The binder covers a largely helical, hydrophobic surface on its target, a HIT family protein, with loops and charged side chains around the rim.

Target sequence: MKEFTLDDRLANDSVSVAITGLCDVRLMKDRRWPWLVLIPRRPDKSEVFELTPLDRILLTFETDKVASALKTVTGAAKINVGALGNIVRQLHVHVIARFEGDANWPGPVWGYGKAEPYSDEDMNSLIAKLRETLSQ

Starting minibinder, 73 residues: GKRIRRYRFVVIEEDEDGKEEELFNLPINVDLDASEEEIKEGEEKAKDLKKLLEETLKLPEYKNATLTVTVKN

Backbone model:
């Protein structure tokens, strides 16, 4: 039986926020947008339809909970949700807080510019708020 | 603390050897101090999840799976 292993690129580009029933929830190292990724902890999955029916339900509800928490914590005008996977093939769902006038507004975040790292203080503060909200 | 009604949805599958495996575990919290409309929406979300899980467990692959819903105020 294969074990779940987080893709190296996802691990290097993000920091852990929380583990849910299904997902590893992580914050991307890019302060331009509060940007989470949810990685279902199932081995060898690249597409949502490869998940079991129960896991697809879990993913939907966990995405909803995480998106709601992110909007509450950040005060975002909108949440963008999507799955691409053209480069990192391991299944992961993006959940991104957007503000009018943010970088590349109203365009999507993917492919735009270069990542701008958080300071440790700002990153840890955001993670702490997200953990608190998600544990409610 | 806060006044929360927590619905917890758990699905357990028993294999041919009697070994149990947890397939699903999700809480839905309803904030009882929220507006009437928010409470109603939370209750409907829990009700809809129950229906969805019950229908999903009709699939042949879940013939040995059982849904348990617990509520804690």

All structures here are models, and every effect on binding is predicted from them rather than measured.

The patch runs along a target helix through P53, L54, I57, L58 and F61. The binder meets it mainly with its second strand (L23, F24, L26, I28), its first helix (K45, L49, L52, L53, T56, L57) and the loop that follows (L59, E61, Y62). Each step edits the baseline, the best design so far.

Step 1 makes L52K in the binder's helix, and the edit is expected to enhance affinity. Leucine and lysine both rest against target I57, so the contacts do not explain the gain. Possibly lysine suits an edge position, where its carbon chain can touch the target while its charge stays in water. K52 enters the baseline.

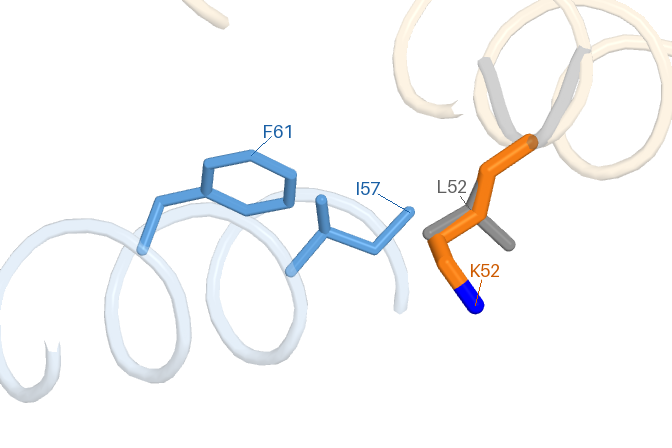
L52K beside target I57 and F61, with the old side chain in gray, the new one in orange and target residues in blue. Only one of the repeated predictions is pictured each time, with dashes for its possible hydrogen bonds; the discussion ignores those that don't recur across predictions.

Step 2 pairs L26I in the second strand with L53M in the helix, and predicted affinity falls sharply. Binder L26 lies against target L58 and F61, whereas isoleucine trades L58 for G21. Methionine only grazes target I57, which the leucine covered, and binder K45 loses target F61. Both replacements are hydrophobic, so shape is the likelier problem. The baseline stands.

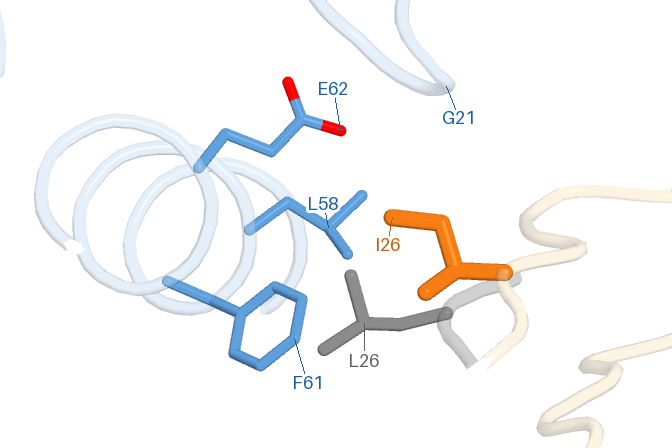
L26I with target G21, L58, F61 and E62.

Step 3, E20K with F24A in the second strand, is expected to enhance affinity. Position 20 has no lasting contact in either form. Alanine keeps the phenylalanine's contacts with target L54 and L58 but gives up I57, and binder K45, K52 and L57 also lose their packing. Removing the ring may let the strand settle, or the charge reversal may help from a distance; the pair cannot be separated. Both edits are carried forward.

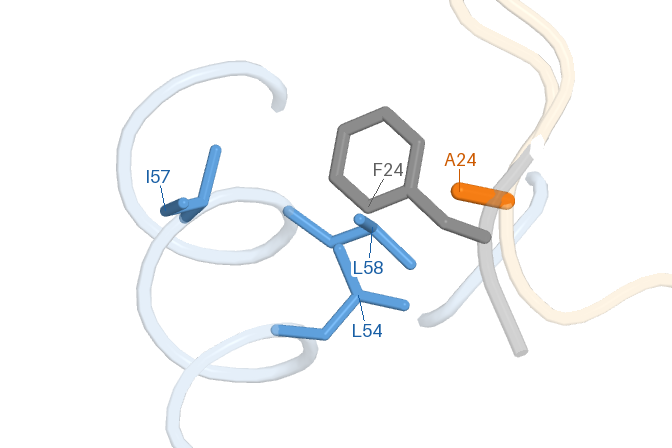
F24A with target L54, I57 and L58.

Step 4 introduces V11Y in the first strand and A24Y in the second, and is expected to reduce affinity greatly. In the baseline, both small side chains touch target L54, and A24 also reaches target L58. The variant cannot be placed reliably on the target, so its contacts are unknown. Crowding of the new rings around L54 is a plausible cause. Neither edit is kept.

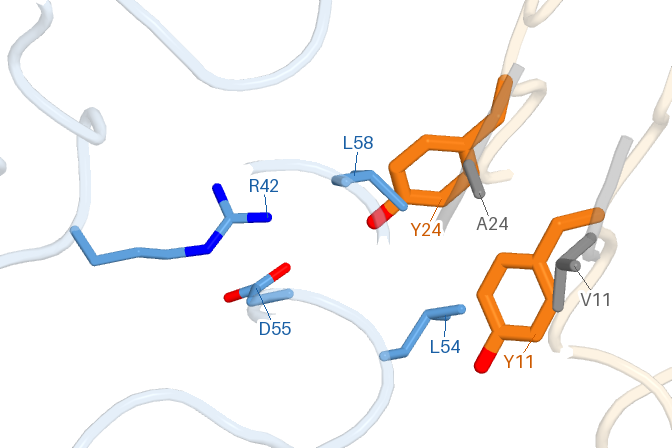
V11Y and A24Y laid onto the baseline's pose, with target R42, L54, D55 and L58.

Step 5 tries K52F in the helix and E61F in the loop, with a large expected reduction in affinity. Beforehand, binder K52 just brushes target I57 and binder E61 leans on target P53. Afterwards, no dependable binding arrangement emerges. These may be water-exposed sites that suit flexible, charged side chains better than aromatic rings. The baseline is unchanged.

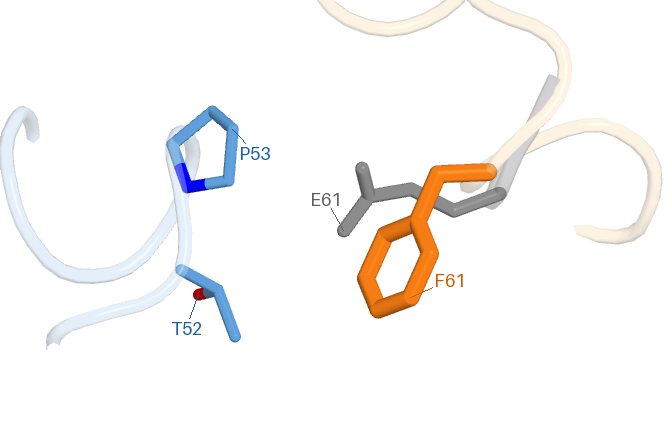
E61F laid onto the baseline's pose, with target T52 and P53.

Step 6 combines L23K and Y62F, leaving predicted affinity about the same. On the strand, lysine only skims target L54, where leucine sat closely, and binder V11 and A24 lose L54 too. In the loop, phenylalanine lacks the tyrosine's hydrogen bond to the L54 backbone but still covers target P53 and L54. This suggests that the ring matters more than its hydroxyl. The baseline retains L23 and Y62.

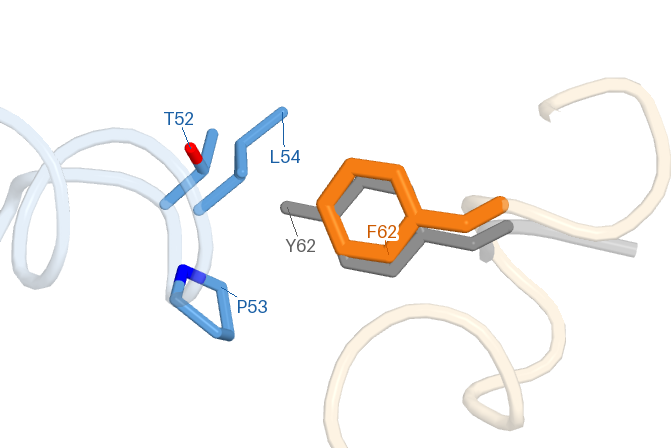
Y62F with target T52, P53 and L54.

Step 7, T56A alone, is expected to reduce affinity. From the binder's helix, threonine fits against target P53 and I57, while alanine hardly reaches I57. Binder A24 and L53 also lose contact with target L54 and I57, respectively. Alanine generally favors helices, but here it seems too small to fill the space. T56 stays.

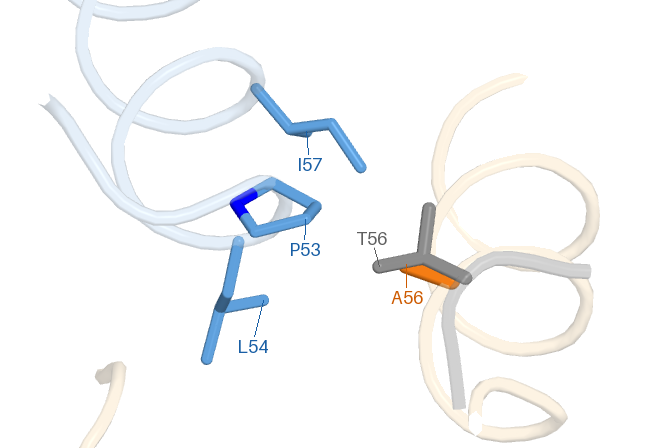
T56A with target P53, L54 and I57.

Step 8 makes G1S at the binder's N-terminus and P27T in the second strand, with no appreciable change in expected affinity. Position 1 remains unengaged, and threonine, like proline, lies at the fringe of target F61 and K65. Binder N29 gains packing and a hydrogen bond to the backbone of target Q136, apparently to little effect. The edits are set aside.

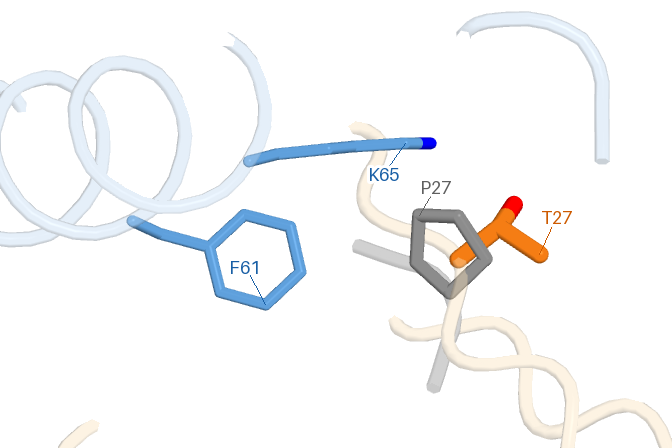
P27T with target F61 and K65.

Step 9 brings L26Q in the strand together with K45T in the helix, and enhanced affinity is expected. Glutamine preserves the leucine's contacts with target L58 and F61 and adds packing and a hydrogen bond to target E62, whose carboxylate is a natural partner for an amide. Threonine meets target F61, where lysine had no stable contact.

Elsewhere, the backbone of binder L23 gains a hydrogen bond to target R42, while binder N29 bonds to the backbone of target S135 and touches Q136. Binder A24 and L53 lose their packing. The gain may come from polar contacts around a well-covered F61, though neither edit is isolated. Both join the baseline.

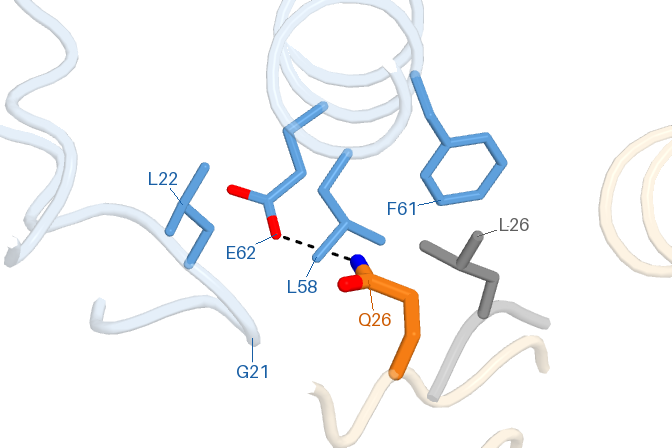
L26Q with target G21, L22, L58, F61 and E62.

Step 10, T56S with L59E, is expected to reduce affinity steeply. Binder T56 now sits against target P53 and L54, and serine, a methyl group smaller, makes only glancing contact. In the loop, glutamate loses the leucine's hold on P53. Both edits strip nonpolar surface from around the proline, which probably accounts for the loss. They are dropped.

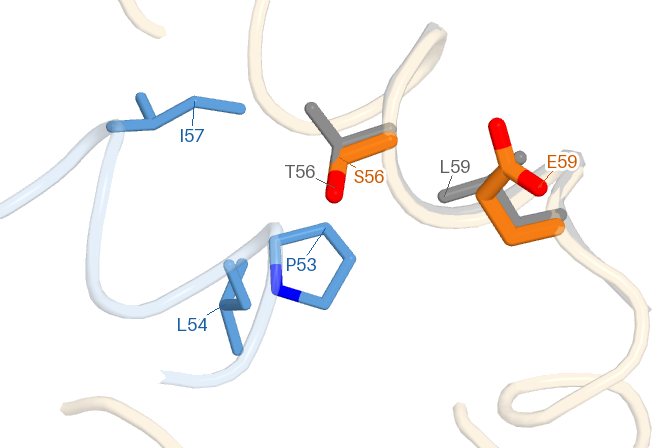
T56S and L59E with target P53, L54 and I57.

Step 11 edits the second strand with L23R and N25G, and predicted affinity is much lower. Arginine still touches target L54 and forms a salt bridge with D55, but it also approaches the target's positively charged R42. Glycine, like asparagine, makes only marginal contact. Binder Q26 shifts toward target T20, G21 and K65, losing F61 and its bond to E62, and binder I28 leaves F61 as well. Charge repulsion or a looser strand could outweigh the salt bridge. The baseline holds.

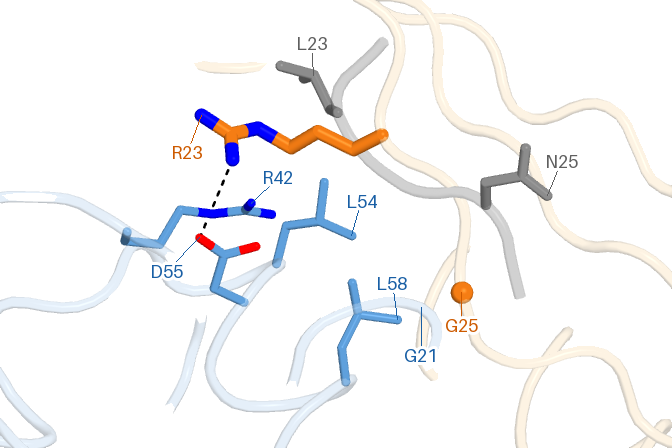
L23R and N25G with target G21, R42, L54, D55 and L58.

In step 12, N25R is expected to leave affinity essentially unchanged. Asparagine brushes target G21, and arginine brushes G21 and L22, while binder A24 regains target L54. The longer side chain seems to find no firm partner, and N25 remains.

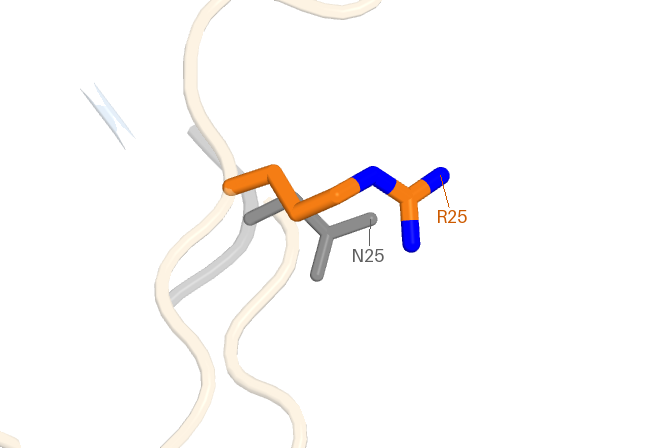
N25R, with no target residue near enough to draw.

Step 13 combines Q26L and Y62I, for a large drop in expected affinity. The variant has no trustworthy placement on the target. Leucine cannot make the glutamine's hydrogen bond to target E62, and isoleucine lacks the ring that lay over target P53 and L54. Earlier baselines accommodate L26, so suspicion falls more on Y62I, although the step does not isolate it. Neither is adopted.

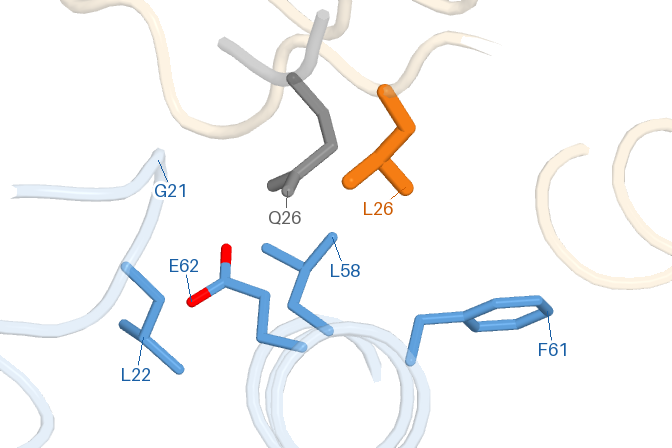
Q26L with target G21, L22, L58, F61 and E62.

Step 14, N29H with Y62V, is expected to reduce affinity substantially. Histidine reproduces the asparagine's contacts with target S135 and Q136. Valine, however, loses all of the tyrosine's contact with target P53 and L54, and fresh packing by binder K52 and L53 does not compensate. The likely reading is that a short, branched side chain cannot stand in for the ring. The baseline keeps N29 and Y62.

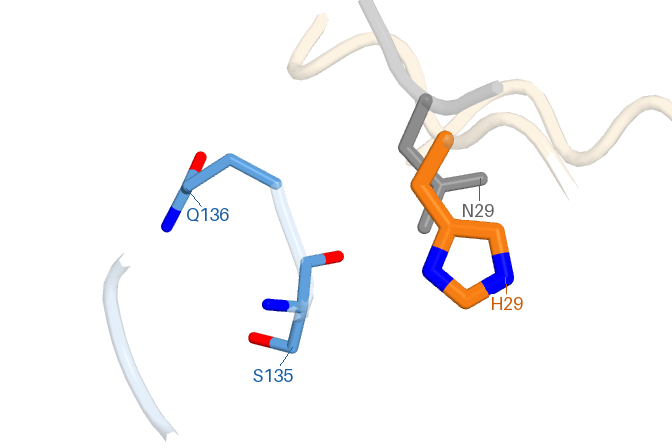
N29H with target S135 and Q136.

Step 15 makes K40A in the binder's helix, and predicted affinity holds level. Neither side chain engages the target steadily, which fits a position outside the interface. The edit is not retained.

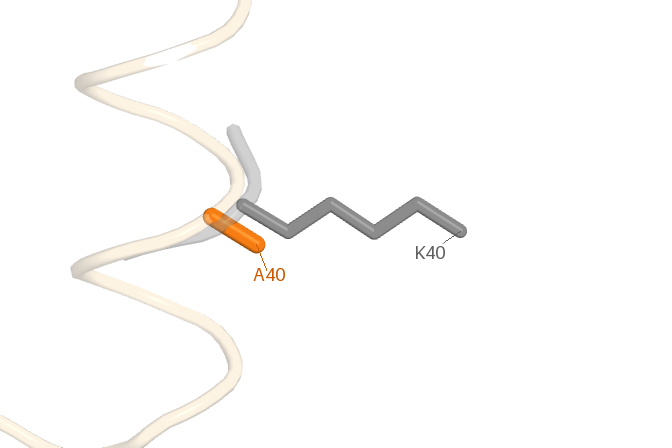
K40A, with no target residue close enough to show.

With E21D in the strand and L49H in the helix, step 16 is expected to reduce affinity. Aspartate loses the glutamate's faint contact with target M1. Histidine still meets target F61, as leucine did, while binder Q26 loses its packing on target E62 and binder A24 gains target L58. A polar ring may be a poorer partner for F61 than leucine, though E21D could contribute. Both edits are discarded.

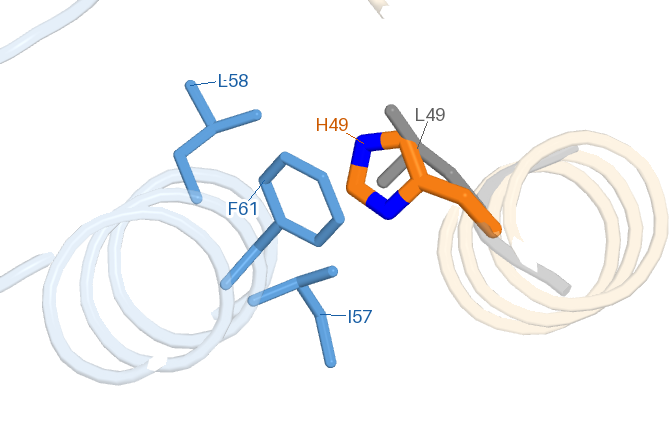
L49H with target I57, L58 and F61.

Step 17, N73D, makes little difference to expected affinity. The binder's C-terminal residue has no persistent target contact before or after, so the added charge presumably has no partner. The baseline stays as it is.

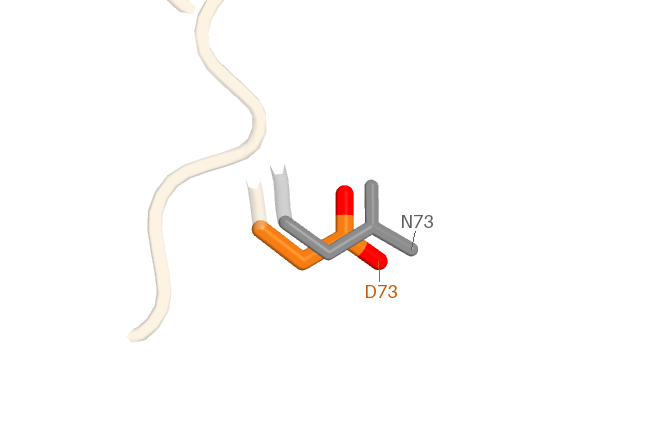
N73D, with no target residue within drawing range.

Step 18 tries L49Y alone, and a large reduction in affinity is expected. Tyrosine touches target F61 just as leucine does, but binder Q26 and T45 both lose that residue. The larger ring appears to keep its own contact at its neighbors' expense. L49 is retained.

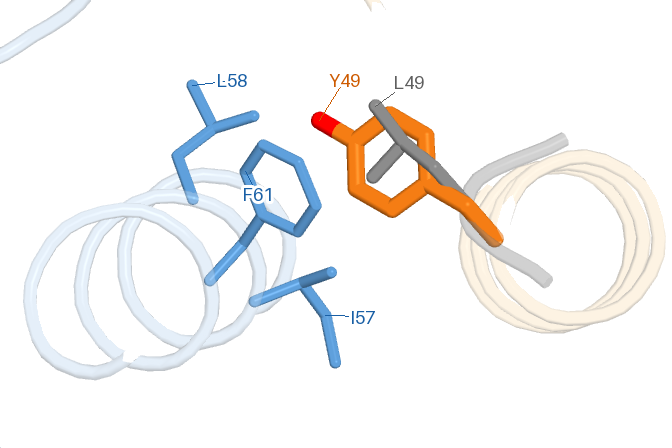
L49Y with target I57, L58 and F61.

The best design overall is the baseline from step 9, carrying E20K, F24A, L26Q, K45T and L52K. Its predicted affinity is far above that of the start, and its interface is modelled with confidence.

Final sequence: GKRIRRYRFVVIEEDEDGKKEELANQPINVDLDASEEEIKEGEETAKDLKKKLEETLKLPEYKNATLTVTVKN

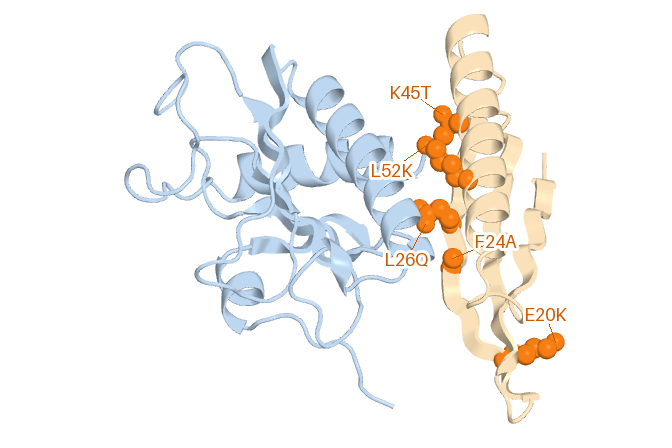
The whole final complex, with the target in pale blue, the binder in pale orange and side chains that differ from the start as orange spheres.

The predictions favor a binder that closely covers both ends of the target's hydrophobic patch. Around target P53 and L54, binder V11, L23, T56, L59, E61 and Y62 carry the interface. Threonine is preferred to smaller residues at 56, and paired edits point to a nonpolar side chain at 59 and an aromatic ring at 62. Around target F61, the favored arrangement uses moderately sized side chains, binder I28, T45 and L49, with Q26 both packing and donating a hydrogen bond to target E62. At the rim, the binder's L23 backbone bonds to target R42, and its N29 to the backbone of target S135.

The predictions disfavor shrinking binder position 56 or putting a ring at 49. Less certainly, because the edits come in pairs, they also disfavor bulky aromatics at 11, 24, 52 and 61, short branched residues at 62, a negative charge facing target P53, and arginine beside target R42 combined with glycine in the strand.